Nanobody design against an alphaproteobacterial RidA family protein

The target was a RidA family protein from Alphaproteobacteria, possibly one domain of a longer chain.

Target sequence: MKNTAQMRAVNPADINIPNISQAVLVESGKLLFLSGHVPLREDGSIAGPSLEDQLEQAFLNLKATLHAADADFSNVARMTIYIRNLSTTDLAIIRAVRDRHIHHRRPPASALIGVAELYNPDVRVEIDAIAAIA

The site centred on a polar target loop, Leu86 to Asp90, and the following helix, which carries Leu91, Ala92, Ile94, Arg95 and Asp99. It extended to a strand at Ser110 to Leu112 and to loop residues between Ile15 and Gln22.

Starting nanobody: QVQLVESGGGLVQAGGSLRLSCAASGYTSSIYQMGWYRQAPGKERELVAGISIGDGLTYYADSVKGRFTISRDNAKNTVYLQMNSLKPEDTAVYYCAAFIVGFGFSEYWGQGTQVTVSS

Co-folded model of the target and the binder:
């Protein structure tokens, strides 16, 4: 059984960015606020060192939190990806990993933000989200 | 919309040089980064070099450091890839990419230009 709130994408008439909604309107349901997730494995080690491995682990950690609320990526209304040193980062990797995990029919509202530091120098990425559940 | 047109590909002997150009047109004011990527047959597309528009910082794949140089002509919205000391392993289709901010995060790709390095 899919855990659905009523949500819809809201985009200005001339704006169509693949796999990104300009806004997501939550029309009903409960809001789930997800903490920032970093690429820690279950044993506490940091994934990587490649950016791709860190992104994948951070998304898997986010998925685990969603599943704890009987939700999945189709429930995600908004997502923010924080990247250390964005100006020297391979941006195509970020879209490739993100697009493997998100809900494509109603994609989340999205921000990609460069930061100077994350909590640990070996961490390159953190992801938070807001979801809507029944 | 952004359109990207690559040029400068071709056949070259190992040890030789080529210079690729990528001209961006359309809505270019929101471009955050531009870069060169390449795809050899049977392999995934991979980063070669990138340049951030705002701060001008450049970055390179390890396999091309010291041999390739990315540069930009701000007035023309054109990026260049100078490829020196070419090796047969550099043979691939080379793609220009532009990464845009302003209405979320989006990417645009050129059609690609073939680079073939003969031994």
């Amino acid at each position: 059984m899919k855990n659905t709130a009523q949500m819809r994408a809201v985009n200005p008439a001339d704006i169509n960015i693949p796999n990104i909604s300009q806004a997501v309107l939550v029309e009903s349901g409960k809001l789930l606020f997800l903490s920032g997730h970093v690429p820690l494995r279950e044993d506490g080690s940091i994934a990587g060192p490649s950016l791709e491995d860190q992104l994948e682990q951070a998304f898997l950690n986010l998925k685990a939190t969603l599943h704890a609320a009987d939700a999945d990526f189709s429930n995600v209304a908004r997502m923010t990806i924080y990247i250390r040193n964005l100006s020297t980062t391979d941006l195509a990797i970020i879209r490739a990993v993100r697009d493997r995990h998100i809900h494509h029919r109603r994609p989340p509202a999205s921000a990609l933000i460069g930061v100077a530091e994350l909590y640990n120098p070996d961490v390159r990425v953190e992801i938070d989200a807001i979801a809507a559940i029944a | 919309q952004v359109q990207l047109v690559e040029s400068g590909g071709g056949l070259v002997q190992a040890g030789g040089s080529l210079r690729l150009s990528c001209a961006a047109s359309g809505y270019t004011s929101s471009i955050y980064q531009m870069g060169w990527y390449r795809q050899a047959p049977g392999k995934e597309r991979e980063l070669v070099a990138g340049i951030s528009i705002g701060d001008g910082l450049t970055y390179y794949a390890d396999s091309v450091k010291g041999r390739f140089t990315i540069s930009r002509d701000n007035a023309k919205n054109t990026v260049y890839l100078q490829m020196n000391s070419l090796k047969p392993e550099d043979t691939a289709v080379y793609y220009c990419a532009a990464f845009i901010v302003g209405f979320g995060f989006s990417e645009y790709w050129g059609q690609g230009t073939q680079v073939t390095v003969s031994s």

Numbering is sequential along each chain and follows no antibody scheme. All structures and changes in binding were computed, and none was measured in the lab. Each round made replacements in the running best, which at first was the starting nanobody.

1. The binder received aspartate in place of Leu57 (CDR2) and alanine in place of Ser106 (CDR3). The leucine had rested on target Thr88, and the serine on target Ile17. Bearing these replacements, the binder was predicted to bind more strongly, and it became the running best. Both contacts remained, and Asp57 formed a hydrogen bond to target Ser87 while binder Asp55 lost its own. Aspartate plausibly suited the hydroxyl-rich loop and alanine the nonpolar isoleucine, but neither was tested alone.

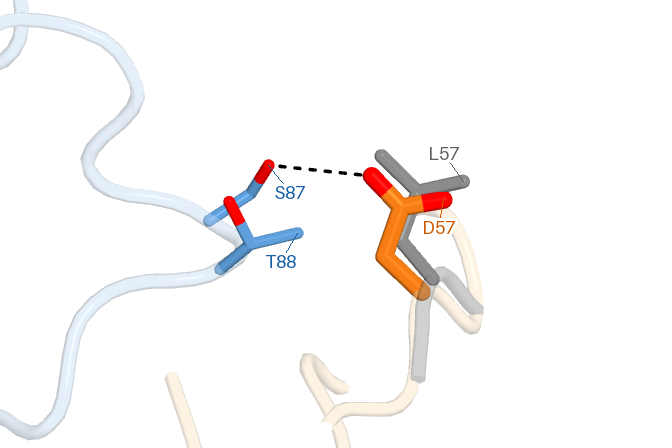
Aspartate in place of Leu57, with the old side chain in gray, the new one in orange, and target Ser87 and Thr88 in blue. Each close-up shows one of several predicted models, with close polar atoms joined by dashes; the discussion ignores those that don't recur across predictions.

2. This round put leucine in place of Tyr32 (CDR1), asparagine in place of Ser52 (CDR2), isoleucine in place of Phe99 (CDR3) and glycine in place of Ala106. Tyr32 had lain against target Leu86, Ser87 and Leu91 and, like Ser52, hydrogen-bonded to the Ser87 backbone. Phe99 had covered target Leu91 and Ala92, and Ala106 had met Ile17. With these in place, predicted binding was far weaker than for the running best. The variant could not be positioned reliably, though losing both aromatic rings around target Leu91 was a plausible cause.

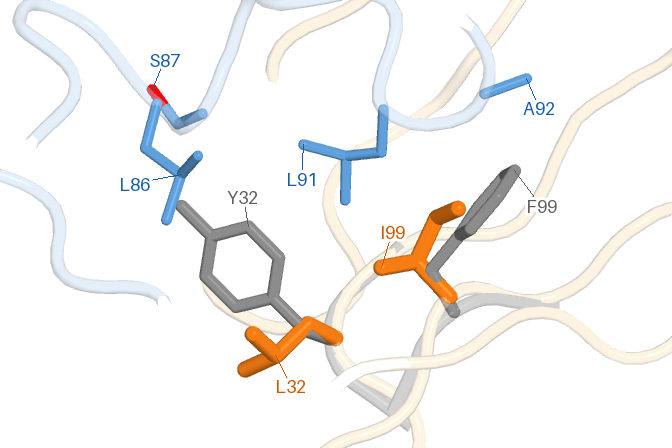
Leucine in place of Tyr32 and isoleucine in place of Phe99, overlaid on the earlier pose with target Leu86, Ser87, Leu91 and Ala92.

3. Lysine went in place of Tyr108, a CDR3 residue that had only grazed target Ile17. Relative to the running best, modelled binding deteriorated sharply. The lysine made no lasting contact, binder Tyr32 lost its side-by-side contact with target Ser87, and binder Phe105 drew away from target Ile94. The tyrosine's own slight contact did not explain so large a drop; its ring may have supported the shape of CDR3.

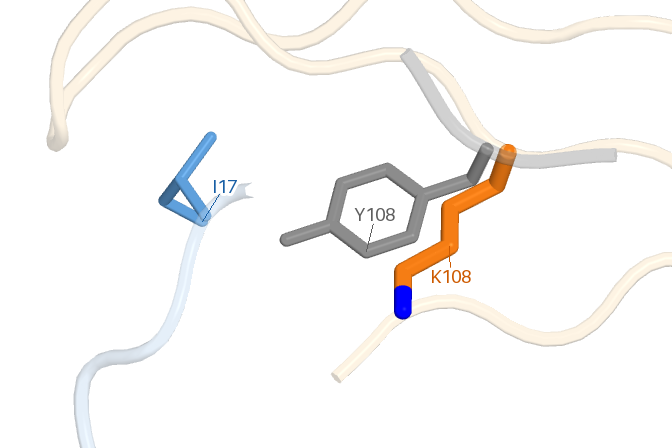
Lysine in place of Tyr108, with target Ile17.

4. The replacements were glutamate in place of Asp55 (CDR2), aspartate in place of Phe99, histidine in place of Phe103 and glutamate in place of Gly104 (all three in CDR3). Asp55 had brushed target Ser87, and Phe99 had covered Leu91 and Ala92. Phe103 had touched target Ile15 and Gln22, with a backbone hydrogen bond to the latter, while Gly104 had skirted Ile20, Ser110 and Leu112. Predicted affinity turned out far lower, and no dependable complex emerged. Charges placed against largely nonpolar surface were probably costly, since they must shed water to fit there.

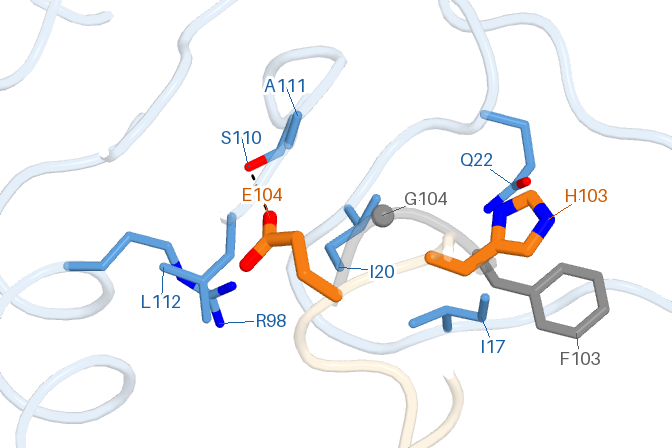
Glutamate in place of Gly104 and histidine in place of Phe103, with target residues including Ile20, Gln22, Ser110 and Leu112.

5. Leucine went in place of both Ser52 and Phe105 (CDR3). Ser52 had hydrogen-bonded to the target Ser87 backbone. Phe105 had nestled among target Leu91, Ile94, Arg95 and Leu112, its backbone hydrogen-bonded to Arg95. These replacements sent predicted binding far down against the running best and left the binding geometry uncertain. Leucine offers neither serine's hydroxyl nor phenylalanine's broad face, and either loss could have mattered.

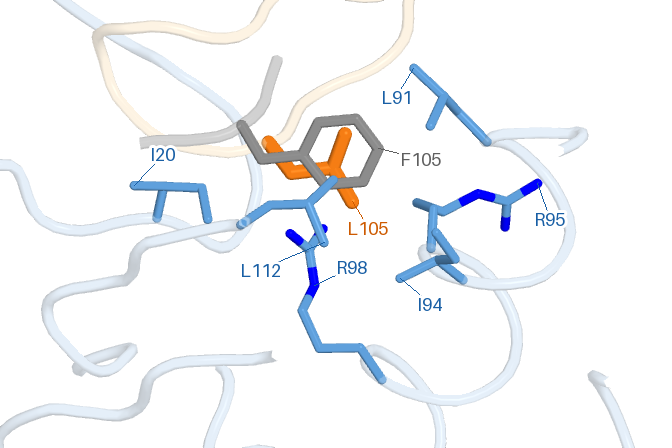
Leucine in place of Phe105, with target residues including Leu91, Ile94, Arg95 and Leu112.

6. The binder took glycine in place of Asp55 and leucine in place of Asp57. The former had been marginally in touch with target Ser87; the latter had hydrogen-bonded to it and rested on Thr88. What this variant did to predicted binding was essentially nothing, so the running best stayed. Leu57 still met target Thr88, Gly55 made no persistent contact, and binder Ser52 lost its hydrogen bond and contact with Ser87. The bonds to this serine appeared dispensable, at least in this combination.

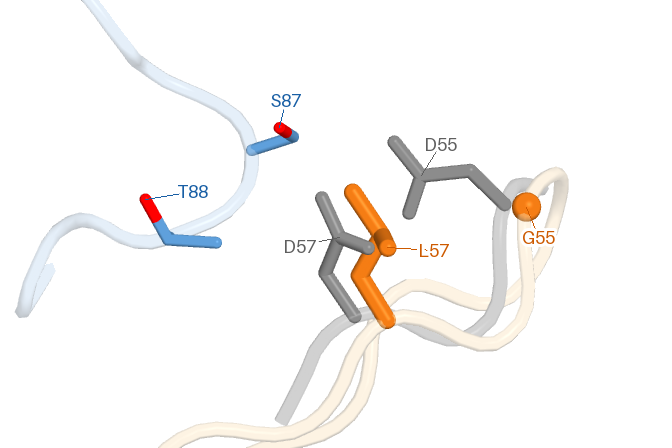
Leucine in place of Asp57 and glycine in place of Asp55, with target Ser87 and Thr88.

7. Arginine went in place of Asp57, which had engaged target Ser87 and Thr88, and isoleucine in place of Phe99, which had covered target Leu91 and Ala92. Bearing this pair, the binder was predicted to bind far less strongly, with no trustworthy placement on the target. Isoleucine at 99 had also featured in round 2, casting suspicion on the lost ring, although the long, positive arginine could have contributed too.

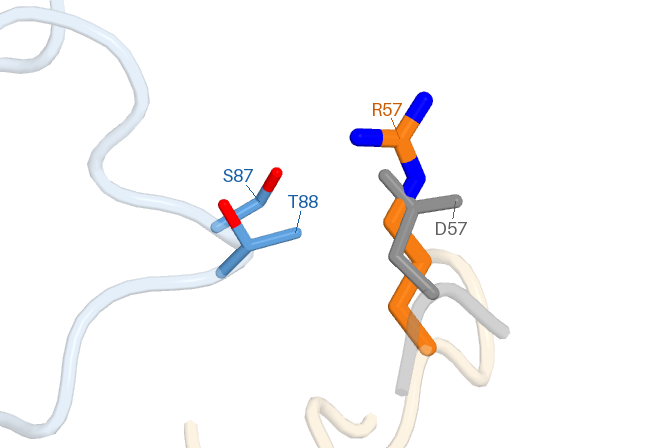
Arginine in place of Asp57, with target Ser87 and Thr88.

8. Alanine went in place of Gly102, a CDR3 residue with no regular target contact. With alanine in place, predicted binding was stronger than for the running best, and the replacement was carried forward. Ala102 made no regular contact either, so contacts did not explain the gain. Alanine restricts the backbone more than glycine does and may have steadied the loop that presents binder Phe103 and Phe105.

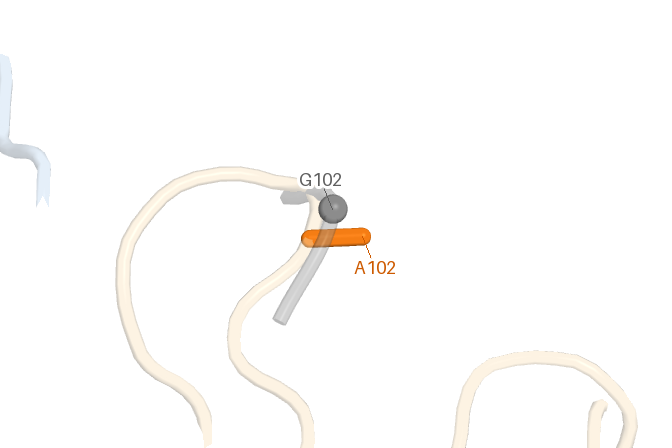
Alanine in place of Gly102, with no target residue near enough to be drawn.

9. This round introduced arginine in place of Ser52, methionine in place of Phe99, proline in place of Phe103 and tyrosine in place of Phe105. On the target, the old residues had respectively engaged Ser87; Leu91 and Ala92; Ile15 and Gln22; and the pocket between Leu91, Ile94, Arg95 and Leu112. Relative to the running best, computed binding deteriorated greatly, and the complex was poorly defined. Proline may have distorted CDR3, and tyrosine's hydroxyl may have suited the pocket poorly, but the effects could not be separated.

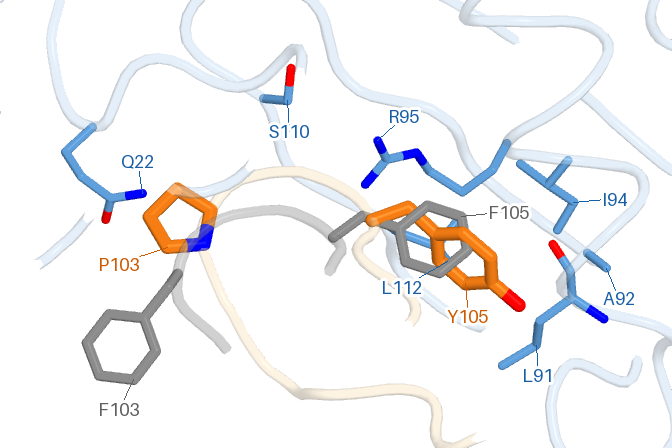
Tyrosine in place of Phe105 and proline in place of Phe103, overlaid on the earlier pose with target residues including Gln22, Leu91, Arg95 and Leu112.

10. The binder received aspartate in place of Ser52, glutamate in place of Asp57, and leucine in place of both Phe105 and Tyr108. The first two had bonded to target Ser87, with Asp57 also touching Thr88. Phe105 had filled the pocket by target Leu112, and Tyr108 had grazed Ile17. Predicted affinity turned out much lower, without a reliable binding mode. The variant shared leucine at 105 with round 5 and the loss of Tyr108 with round 3, so either could have been responsible, as could the added negative charge in CDR2.

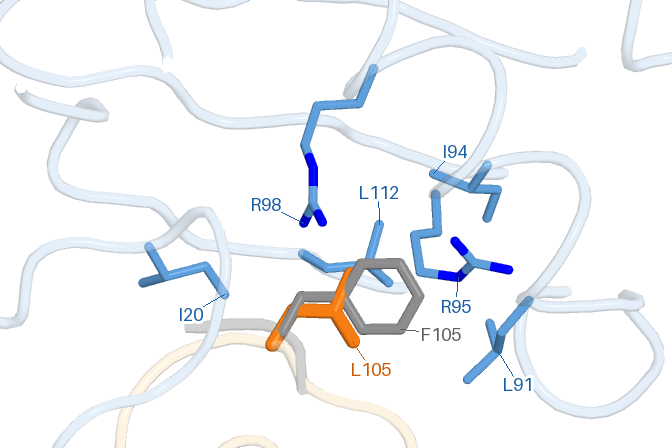
Leucine in place of Phe105, with target Leu91, Ile94, Arg95 and Leu112 among the residues drawn.

11. Glycine alone went in place of Asp55, which had lightly touched target Ser87. Predicted binding was flat against the running best, and the replacement was not kept. Gly55 had no stable target contact. In agreement with round 6, the aspartate seemed to contribute little from the rim of the interface.

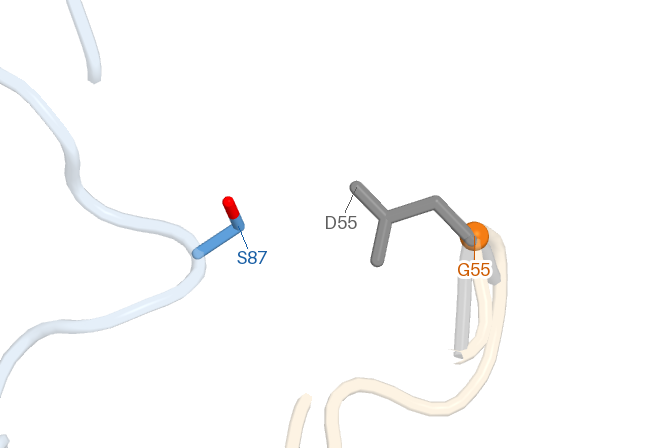
Glycine in place of Asp55, with target Ser87.

12. The replacements were aspartate in place of Ser29 and leucine in place of Ser30 (CDR1), with threonine in place of Ser52 and phenylalanine in place of Tyr59 (CDR2). Neither CDR1 serine had held a target contact, whereas Ser52 had bonded to the target Ser87 backbone. Tyr59 had lain along target Thr88, Thr89 and Asp90 and hydrogen-bonded to the Thr89 backbone. What this variant did to predicted binding was improve it, and it became the running best. Thr52 kept the bond to Ser87, Phe59 kept the ring contacts without a hydrogen bond, and Asp29 and Leu30 stayed clear of the target. Binder Tyr32 eased off Ser87 while keeping its hydrogen bond, and binder Glu107 came near the like-charged target Asp99. The contacts did not account for the gain, and no single replacement could be credited, but Tyr59's hydroxyl was apparently not needed.

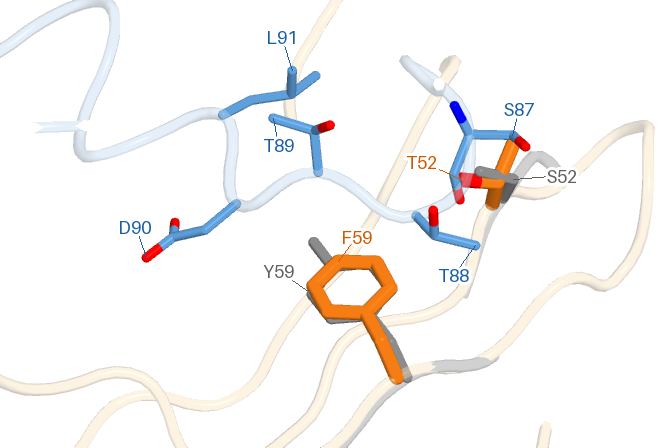
Phenylalanine in place of Tyr59 and threonine in place of Ser52, with target Ser87 through Leu91.

13. This round put lysine in place of Tyr32, glutamate in place of Gln33 (CDR1), tryptophan in place of Phe99 and glycine in place of Phe105. All four old residues had touched target Leu91. Tyr32 had also bonded to the target backbone at Ser87, and Gln33 at Thr89 and Leu91. Bearing these replacements, the binder was expected to bind far less strongly, and its position was unresolved. Charges beside target Leu91, a bulkier ring at 99 and an emptied pocket at 105 could each have disrupted the core.

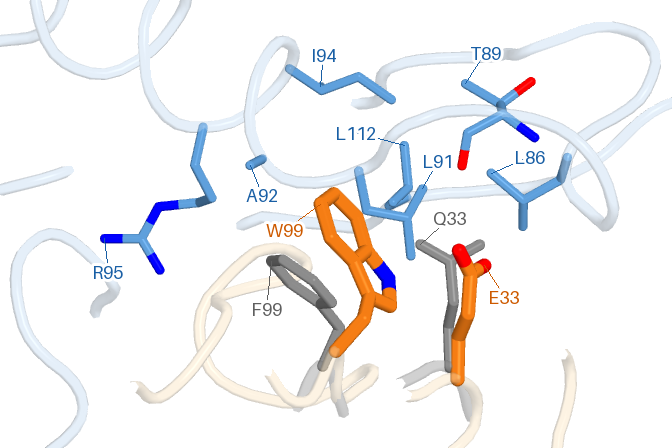
Glutamate in place of Gln33 and tryptophan in place of Phe99, overlaid on the earlier pose with target residues including Thr89, Leu91 and Ala92.

14. The binder took aspartate in place of Tyr32, valine in place of Thr52, leucine in place of Phe59 and methionine in place of Phe99. Tyr32 and Thr52 had bonded to the target Ser87 backbone, Phe59 had lined Thr88 to Asp90, and Tyr32 and Phe99 had both met Leu91. With these in place, predicted binding was much weaker than for the running best, and no credible arrangement was found. Removing three rings and a hydroxyl together probably left too little to grip the loop and helix.

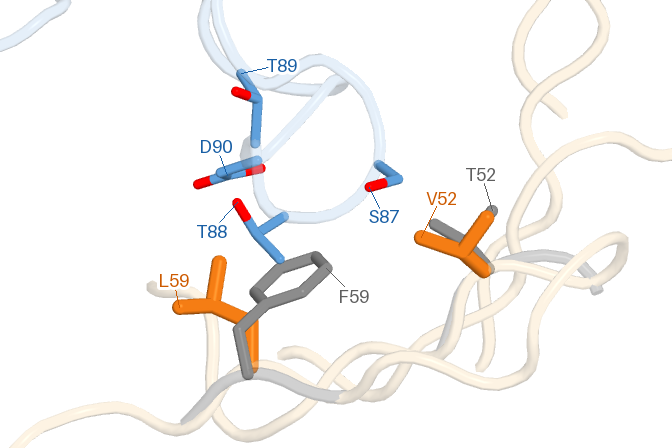
Leucine in place of Phe59 and valine in place of Thr52, overlaid on the earlier pose with target Ser87 through Asp90.

15. Valine went in place of Thr58, a CDR2 residue in glancing contact with target Thr88. Relative to the running best, predicted binding persisted about unchanged, and threonine was retained. Val58 made no consistent target contact. The two side chains are similar in shape, and the hydroxyl seemed to matter little here.

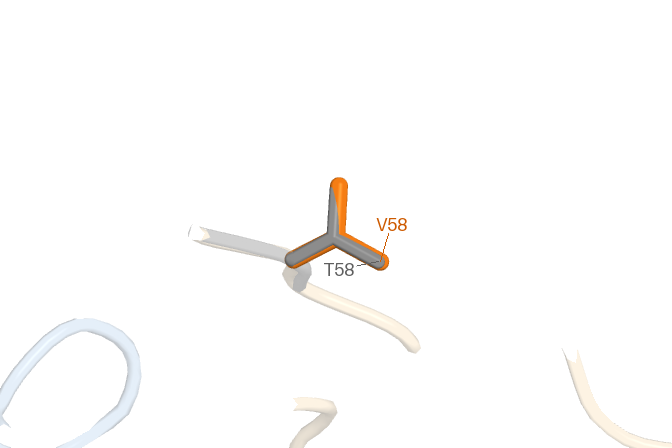
Valine in place of Thr58, with no target residue near enough to be drawn.

16. Leucine went in place of Phe99, which had covered target Leu91 and Ala92, and methionine in place of Phe105, which had met target Leu91, Ile94, Arg95 and Leu112. Predicted affinity turned out far lower. Leu99 reached only Leu91, and Met105 lost both Leu112 and the backbone bond to Arg95. Binder Trp109 left target Ala92, and binder Tyr32 lost its bond to Ser87. Binder Glu107 moved away from target Asp99 and gained a salt bridge with Arg95, which did not compensate. Hydrophobicity alone seemed insufficient, with the shape of one or both rings apparently needed.

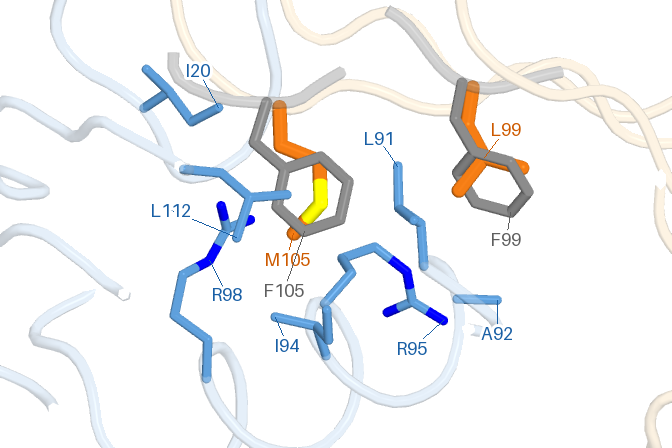
Methionine in place of Phe105 and leucine in place of Phe99, with target residues including Leu91, Ala92, Arg95 and Leu112.

The overall best was the design from round 12, which had a confidently modelled interface and was predicted to bind far better than the start. It carried Asp29, Leu30, Thr52, Asp57, Phe59, Ala102 and Ala106.

Final sequence: QVQLVESGGGLVQAGGSLRLSCAASGYTDLIYQMGWYRQAPGKERELVAGITIGDGDTFYADSVKGRFTISRDNAKNTVYLQMNSLKPEDTAVYYCAAFIVAFGFAEYWGQGTQVTVSS

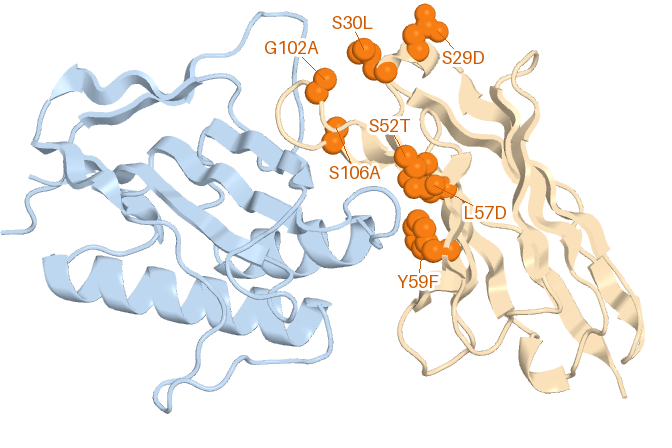
The final complex, with the target in pale blue, the binder in pale orange and the side chains that differ from the start as orange spheres.

Against this target, the predictions favored an aromatic core around target Leu91 and Ala92, formed by binder Tyr32, Phe99 and Phe105, with Phe105 reaching target Leu112. Every variant that altered these residues or Phe103 fared far worse, though always with several replacements at once. The unvaried framework added Tyr37 and Leu47 at target Asp90, and Trp109 at Ala92.

Along the target's polar loop, the predictions favored glutamine at binder position 33, serine or threonine at 52 and an aromatic ring at 59. Position 57 accepted aspartate or leucine, and 55 and 58 tolerated the changes tried singly. In CDR3, alanine at 102 helped on its own, and alanine at 106 was compatible with target Ile17. The modelling argued against charged or aliphatic substitutes for the core rings, and against lysine in place of Tyr108, however little that tyrosine touched the target.